Researcher: Which surface of the target does the binder cover?

Modeller: A patch of helices and loops, mixing nonpolar and basic side chains, on a carboxylesterase family protein from Microbacterium. All structures and outcomes here are computed rather than measured, so real binding may differ.

Researcher: The target sequence is: MEARRQQAAGSSPLGGAPGFQFAVDAGSLPRSPHEVLAGADVPLLIGSNTDEYRLWFPPAALARISEMKLLLGRLALRIPRRAVAAYRSAFPGATTGEIFGQLATDIMLRGPLTTLARARTAPTYVYEFAWRSPVRDLRAAHALELGFVFDRLGDPEAKRLAGAEAPQGLADEMHSAWVSFIKTGDPGWPVFGAERTTRLFDTDSATVPQRRTDALDLLP

The starting nanobody, numbered sequentially rather than by an antibody scheme, is: QVQLQESGGGLVQPGGSLRLSCTASESISSLLWIGWYRQISGKERELVARIIIMFGFLDYSDSVKGRFTITRDNTKNTVYLQMNSLKRGDTAVYYCNAHVIRGGREQDIWGQGTQVTVSS

In silico complex, binder last:
Amino acid sequence: MEARRQQAAGSSPLGGAPGFQFAVDAGSLPRSPHEVLAGADVPLLIGSNTDEYRLWFPPAALARISEMKLLLGRLALRIPRRAVAAYRSAFPGATTGEIFGQLATDIMLRGPLTTLARARTAPTYVYEFAWRSPVRDLRAAHALELGFVFDRLGDPEAKRLAGAEAPQGLADEMHSAWVSFIKTGDPGWPVFGAERTTRLFDTDSATVPQRRTDALDLLP
Amino acid sequence: QVQLQESGGGLVQPGGSLRLSCTASESISSLLWIGWYRQISGKERELVARIIIMFGFLDYSDSVKGRFTITRDNTKNTVYLQMNSLKRGDTAVYYCNAHVIRGGREQDIWGQGTQVTVSS
Repeated sequence: MEARRQQAAGSSPLGGAPGFQFAVDAGSLPRSPHEVLAGADVPLLIGSNTDEYRLWFPPAALARISEMKLLLGRLALRIPRRAVAAYRSAFPGATTGEIFGQLATDIMLRGPLTTLARARTAPTYVYEFAWRSPVRDLRAAHALELGFVFDRLGDPEAKRLAGAEAPQGLADEMHSAWVSFIKTGDPGWPVFGAERTTRLFDTDSATVPQRRTDALDLLP
Repeated sequence: QVQLQESGGGLVQPGGSLRLSCTASESISSLLWIGWYRQISGKERELVARIIIMFGFLDYSDSVKGRFTITRDNTKNTVYLQMNSLKRGDTAVYYCNAHVIRGGREQDIWGQGTQVTVSS
């Protein structure tokens, strides 16, 4: 590999974190948008999926998470008991493994992106991808949004995650929002701001205050 | 970028033992997880064992639970897979895998793999 080598995984929007990240420079788009640093003065489009953990922990792995493991993990991470109660209230009927999964999602992805979005002074647009794939009970798992963002639901990989019946209308909406952001710096909803405004992508998308902040804000 | 170096594969008889090592180019305390997957010929890669670093959680596939043990040595940035009571069905290429979030980037890193062959 000579000096002109591309950094494939590191340079792609698919490699962004938390979850999925894309940035537009005020005067130019950086070569690697997900390399935009905190405190940069360029617009940022960032978000997470409701059930990120489901790609990382299949149902069998979640089933192995006992109340004792959840308790020990909570204590190790200094998560207060009332935070777990707030997560159970936010996800009625969730199993212990699913509560662990939602905690992992927020600790690893949604929490850090929220901290970043709250600290930034440049325009910052936050989304939550909530459409639930029926494939192998993936729900709104990590990476599921990519087929929608790139309008590639027909690709074999996208079908493997989203199924053959993934809603094209949602893909049209999301793709248009990303194109608008790239072209103008505005994806079509308000900045995150003090109201923590979030675009919730689902079959019936909505712009709402960030969801589950009473639970999220209890995390250390 | 994190790099992974595996070692310890080889040929062993049924009922025997092997220990795999995976050394990361930087601190494993900064990883989301690190562990092993394997690819049995003609099949897709499957989880063997991993450490979910942040929570201290160990994740074993059912097929190896009770026979394999994953451990770590933070001072050497190394994880070990102790494989006991090996069966012919454990024959595979074993890949070290790490997952990391760094500077706003999520990366899925794989080693080159090491062959484990269980045969009499």

What does I52L/D59S/G104D do?

Modeller: Binder Ile52 and Asp59 lie in the CDR2 loop and Gly104 in CDR3. Their contacts are unknown, since the starting design has no reliable placement on the target. Computed binding goes down. The variant cannot be placed either, so no contact explains the drop.

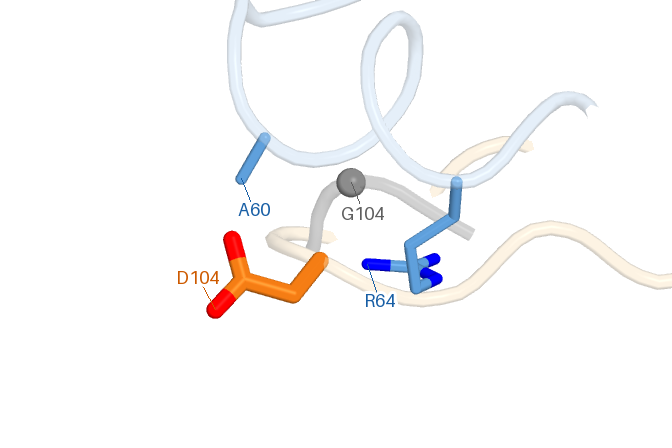
G104D near target Ala60 and Arg64, with the old binder laid onto the new pose, the old side chain gray, the new one orange and target residues blue. These views use one predicted model apiece and draw its polar contacts as dashes; the discussion ignores those that don't recur across predictions.

Researcher: And G56F/I101F?

Modeller: Aromatic rings replace binder Gly56 in CDR2 and Ile101 in CDR3, neither with known partners. The pair is predicted to be deleterious. The pose remains uncertain, and the start is still the running best.

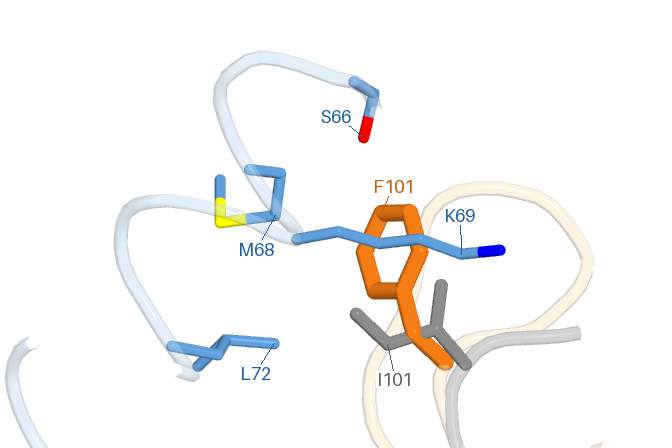
I101F near target Ser66, Met68, Lys69 and Leu72, with the old binder laid onto the new pose.

Researcher: What about F55V/G104D?

Modeller: This shrinks Phe55 in CDR2 and puts a negative charge at binder position 104, again with no contacts to go on. It is computed to be unfavorable, and no dependable pose emerges to suggest why.

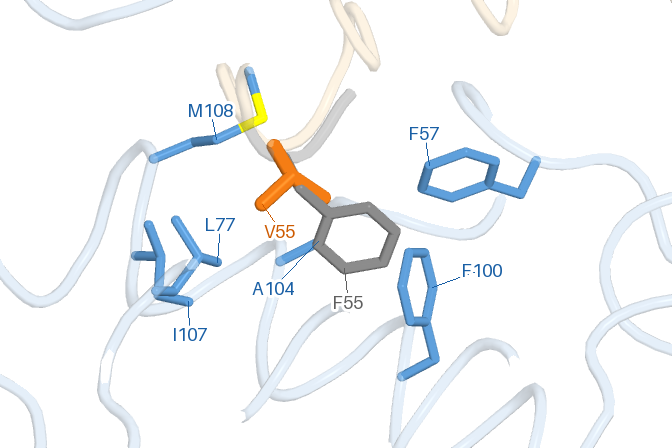
F55V near target Phe57, Leu77 and Phe100, with the old binder superposed on the new pose.

Researcher: How does G56F/I101F/G104L fare?

Modeller: It combines the earlier phenylalanines with leucine in place of the binder's flexible Gly104. Computed binding goes up, making this the running best. In a now definite pose, binder Phe101 packs against target Trp56, Met108 and Leu109, while binder Phe56 has no consistent partner. Binder Leu104 meets target Gln21 and Ala26, with a backbone hydrogen bond to the former. Only G104L separates this from G56F/I101F, so leucine makes the difference in this background, perhaps by anchoring CDR3.

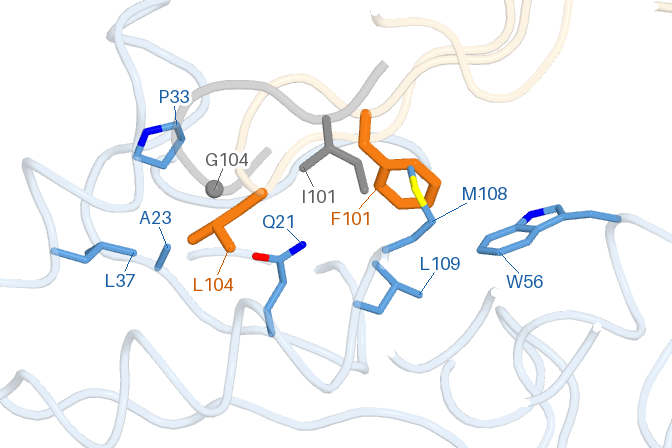
G104L and I101F with target residues including Gln21, Trp56, Met108 and Leu109.

Researcher: What happens with F57Q/F101M/E106A?

Modeller: Binder Phe57 lies against target Ile65, Lys69 and Phe100, and binder Phe101 against target Trp56, Met108 and Leu109. Glu106 in CDR3 hydrogen-bonds to target Trp56 and His142. Computed binding goes down sharply, and the pose becomes uncertain. Losing aromatic packing and hydrogen bonds together is a plausible cause, but no single mutation can be blamed.

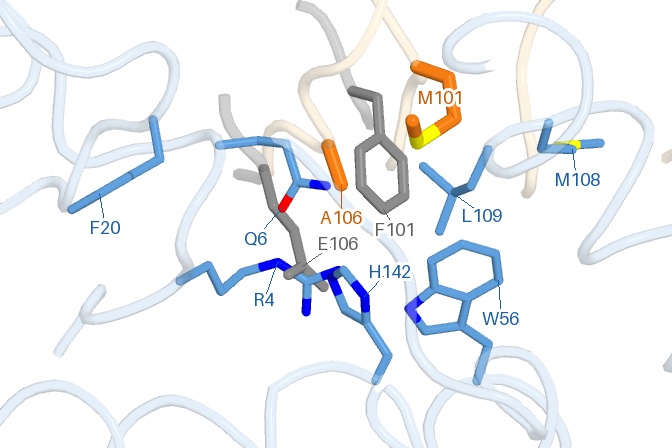
E106A and F101M with target residues including Trp56, Met108, Leu109 and His142.

Researcher: And V100T?

Modeller: Binder Val100, in CDR3, has no lasting contact with the target, and threonine swaps one of its methyls for a hydroxyl. The mutation is predicted to be beneficial and is carried forward. The pose shifts, but Thr100 has no steady partner either, so direct contacts do not explain the gain.

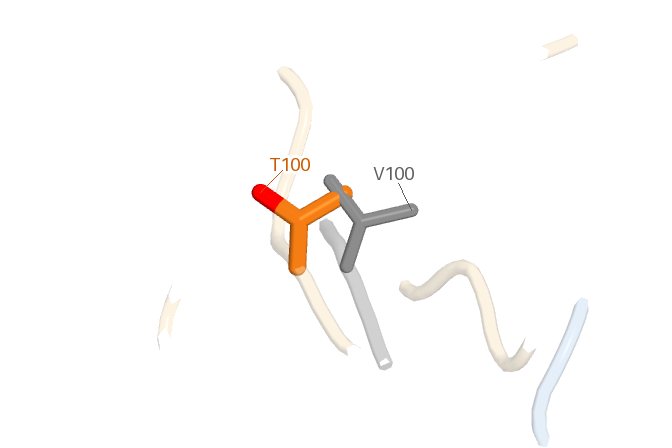
V100T, with no target residue close enough to draw.

Researcher: What comes of I52V/F55P/R105Y?

Modeller: Binder Ile52 touches target Phe57, binder Phe55 sits on target Leu77, Phe100 and Ala104, and Arg105 in CDR3 meets target Pro33. The variant is computed to be strongly unfavorable. In a different pose, Val52 keeps its partner, Pro55 lands on target Trp56, Phe57, Ala104 and Met108, and Tyr105 reaches target Glu157. Proline removes the aromatic ring and constrains the backbone, which may disturb CDR2, though its effect is not isolated.

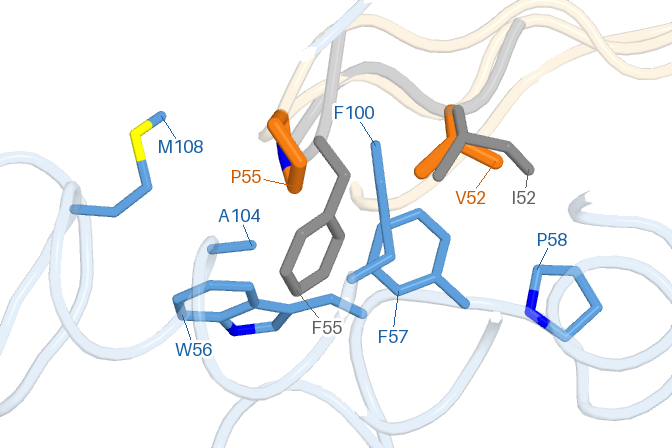
F55P and I52V near target Trp56, Phe57 and Met108, with the old binder laid onto the new pose.

Researcher: What about F56W/E106N?

Modeller: In the running best, binder Phe56 rests on target Ala76, and binder Glu106 still hydrogen-bonds to target Trp56 and His142. Computed binding goes down steeply, leaving no trustworthy pose. The larger ring may fit poorly, or the shorter, neutral asparagine may miss those bonds.

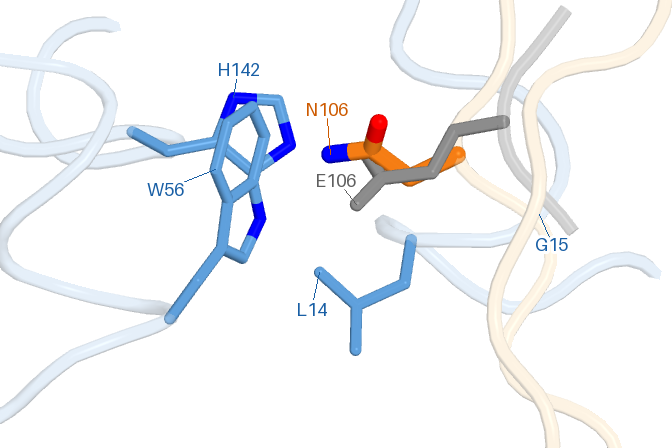
E106N near target Trp56 and His142, with the variant laid onto the earlier design's pose.

Researcher: And L32N/L58M?

Modeller: Leu32 in CDR1 contacts target Met108, while Leu58 in CDR2 grazes target Lys69. This pair is predicted to be highly beneficial and becomes the running best. Asn32 and Met58 keep those same contacts, but the pose shifts and binder Trp33 gains packing against target Phe57 and Met108. The benefit may come from seating that neighbouring ring, although neither mutation can take sole credit.

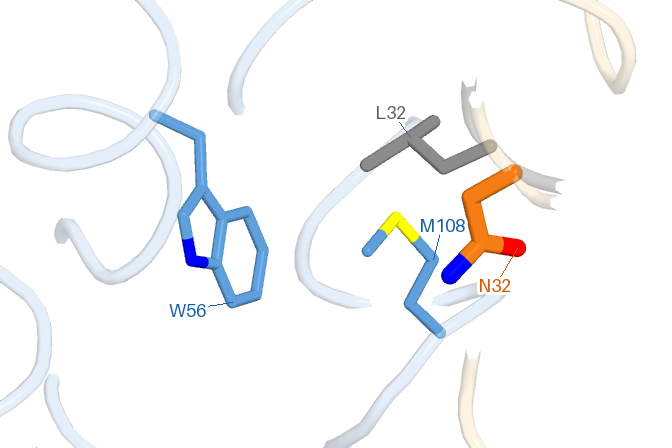
L32N beside target Trp56 and Met108.

Researcher: What does D59E do?

Modeller: Binder Asp59 forms a salt bridge with target Arg64, and glutamate keeps the charge while adding a methylene. Computed binding goes down a long way. Glu59 retains the bridge and touches target Ala61, but the binder sits differently. Side-chain length seems to matter here, so conserving the charge is not enough.

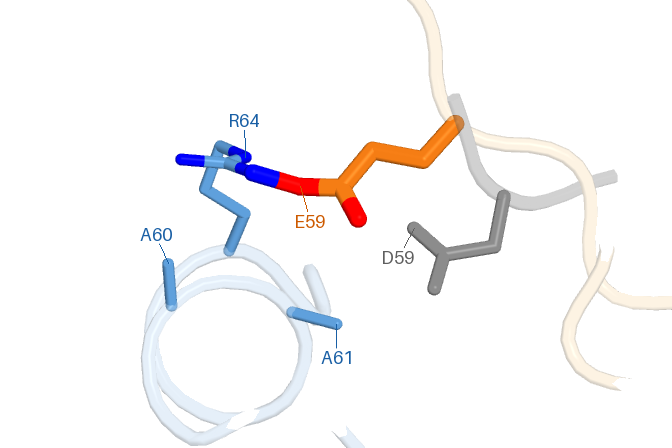
D59E with target Ala60, Ala61 and Arg64.

Researcher: How about G103Y?

Modeller: Gly103 in CDR3 only brushes target Pro33. The mutation is predicted to be neutral, so the running best stands. Tyr103 packs against target His34 in a shifted pose, but the added contact brings no evident net gain.

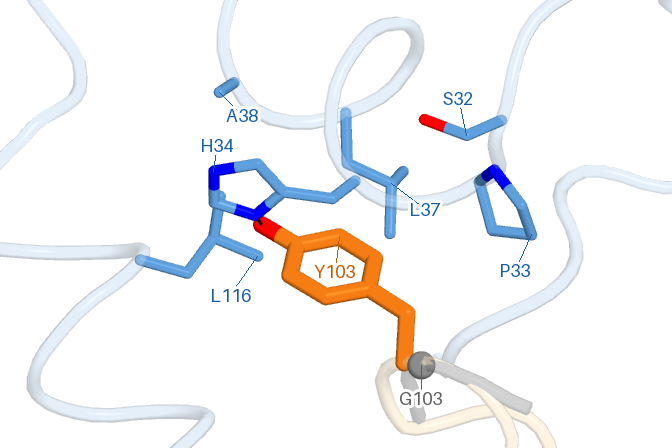
G103Y with target residues including Ser32, Pro33 and His34.

Researcher: And N32S/F57L?

Modeller: Binder Asn32 touches target Met108, and binder Phe57 covers target Ile65, Lys69 and Phe100. Shrinking both is computed to be very unfavorable. The pose changes, with Ser32 scarcely reaching target Trp56 and Leu57 lying on target Phe57 and Phe100. Either smaller side chain might fail to support the previous arrangement.

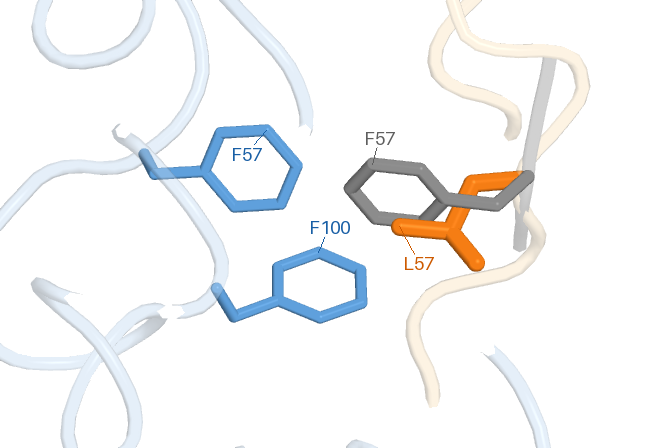
Binder mutation F57L near target Phe57 and Phe100, with the old binder laid onto the new pose.

Researcher: What happens with F101A/G103Y?

Modeller: Binder Phe101 contacts target Trp56, Met108 and Leu109, while binder Gly103 skims target Pro33. Computed binding goes up, and both mutations are kept. Ala101 touches only target Met108, and Tyr103 meets target Ser32 and His34. As the pose shifts, binder Met54, Phe55 and Phe56 gain target Ala104, Leu70 and Leu77 respectively. Binder Phe55 leaves target Ala104, and binder Glu106 loses its hydrogen bond to target Trp56. Since G103Y alone is neutral, alanine appears helpful alongside the tyrosine, possibly by making room for CDR2 to settle.

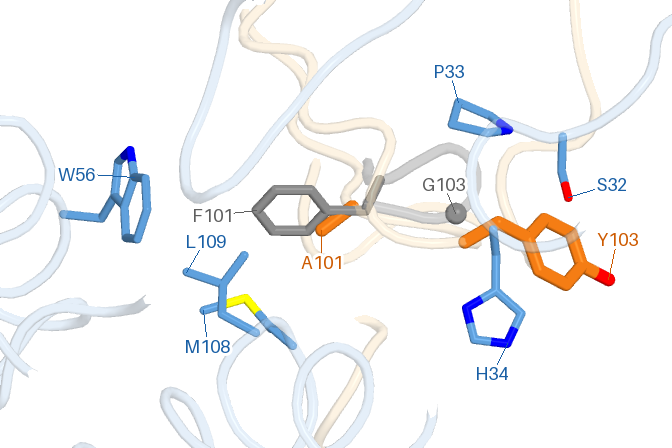
F101A and G103Y with target residues including Ser32, His34, Trp56 and Met108.

Researcher: What about F55Y/Y103G?

Modeller: Binder Phe55 nestles among target Leu70, Gly73, Leu77 and Phe100, and binder Tyr103 lies on target Ser32 and His34. The variant is predicted to be strongly deleterious. In another pose, Tyr55 contacts target Trp56, Phe57, Ala104 and Met108, hydrogen-bonding to the Ala104 backbone, while Gly103 grazes target Ala143 and Leu146. A hydroxyl may suit the original nonpolar site poorly, but removing Tyr103 could also be responsible.

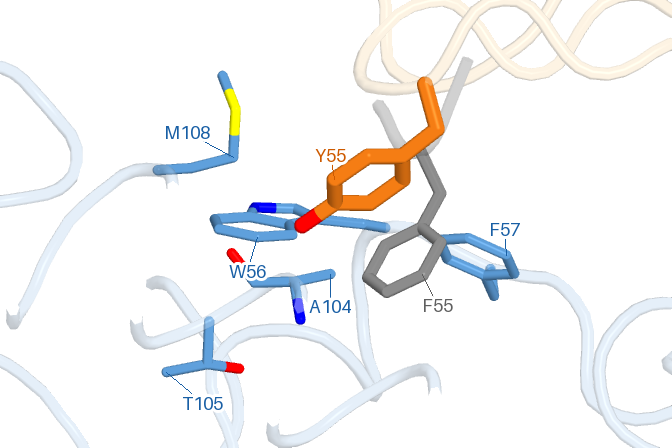
F55Y near target Trp56, Phe57, Ala104 and Met108, with the old binder superposed on the new pose.

Researcher: And N32V?

Modeller: It puts a branched, nonpolar side chain where binder Asn32 meets target Met108. Computed binding goes down markedly. Val32 keeps that contact, but the pose shifts: binder Trp33, Met54 and Phe55 lose target Met108, Ala104 and Leu70 respectively. Binder Phe55 gains target Ala104 and Ile107, and binder Met58 gains a backbone hydrogen bond to target Lys69, evidently without compensating. Asparagine's shape or polarity may help position the surrounding residues.

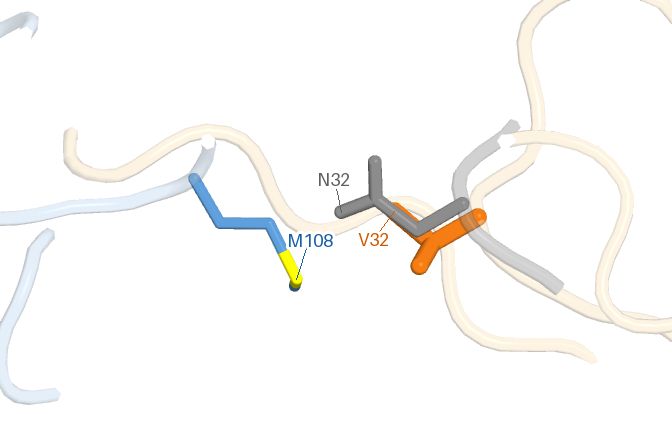
N32V beside target Met108.

Researcher: How does N32V/F57L/E106T fare?

Modeller: Binder Asn32 contacts target Met108, binder Phe57 target Ile65, Lys69 and Phe100, and binder Glu106 now target Ala17 and His142. The combination is computed to be highly unfavorable. The binder reorients, with Val32 on target Phe57, Leu57 on target Lys69, Leu72, Gly73 and Phe100, and Thr106 on target Leu55. N32V alone is already costly, so this says little about the other mutations.

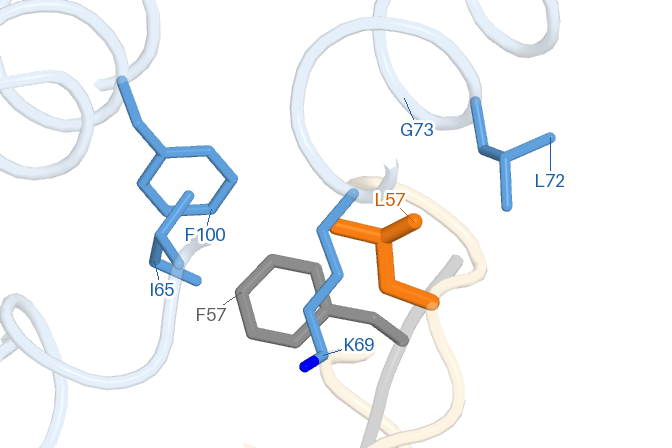
F57L with target Ile65, Lys69, Leu72, Gly73 and Phe100.

Researcher: What does E106A do by itself?

Modeller: It removes the charge from binder Glu106, which rests against target Ala17 and His142. Computed binding is essentially unchanged, and the running best keeps glutamate. Ala106 touches target Trp56 and His142, binder Leu104 gains target His34, and binder Asp108 hydrogen-bonds to target Trp56. The charge seems dispensable in this background, perhaps because these contacts make up for it.

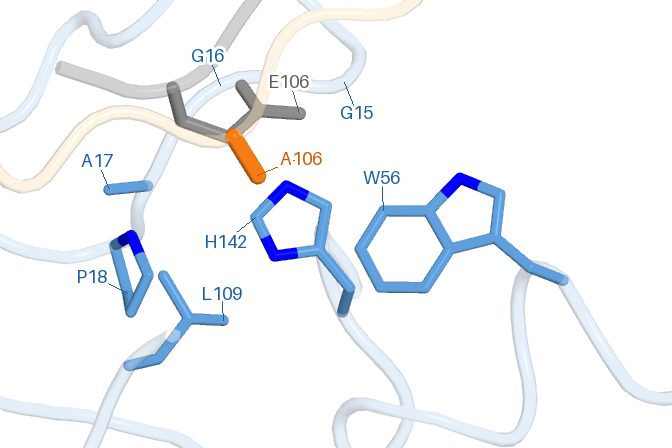
E106A with target residues including Ala17, Trp56 and His142.

Researcher: Which design is best overall?

Modeller: The one carrying L32N/G56F/L58M/V100T/I101A/G103Y/G104L, with a confidently modelled interface and computed binding far above the start. Its sequence is: QVQLQESGGGLVQPGGSLRLSCTASESISSLNWIGWYRQISGKERELVARIIIMFFFMDYSDSVKGRFTITRDNTKNTVYLQMNSLKRGDTAVYYCNAHTARYLREQDIWGQGTQVTVSS

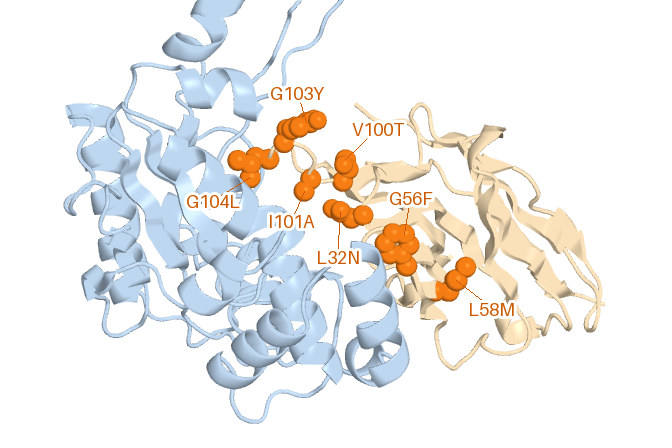
The whole final complex, target pale blue and binder pale orange, with side chains that differ from the start as orange spheres.

Researcher: What does this target want from a binder?

Modeller: The predictions favor a nonpolar CDR2 against the helices. Binder Met54 covers target Ala104, Ile107 and Met108, while binder Phe55, Phe56 and Phe57 spread over the surface around target Lys69, Leu70, Leu77 and Phe100. Binder Trp33, Arg50, Ile52 and His99 gather around target Trp56 and Phe57. Among polar choices, the predictions favor asparagine at binder position 32 beside target Met108, and aspartate at 59 opposite target Arg64.

In CDR3 they favor threonine at 100, a small alanine at 101 alongside tyrosine at 103, and leucine at 104, which ends up against target Pro112, Leu113 and Leu116. Binder position 106 accepts glutamate or alanine in the final background.

They disfavor valine at binder position 32 and glutamate at 59, although both preserve the local contact. Every variant replacing binder Phe55 or Phe57 also lowers computed binding, always in company with other mutations, so keeping those rings is the cautious reading of the predictions.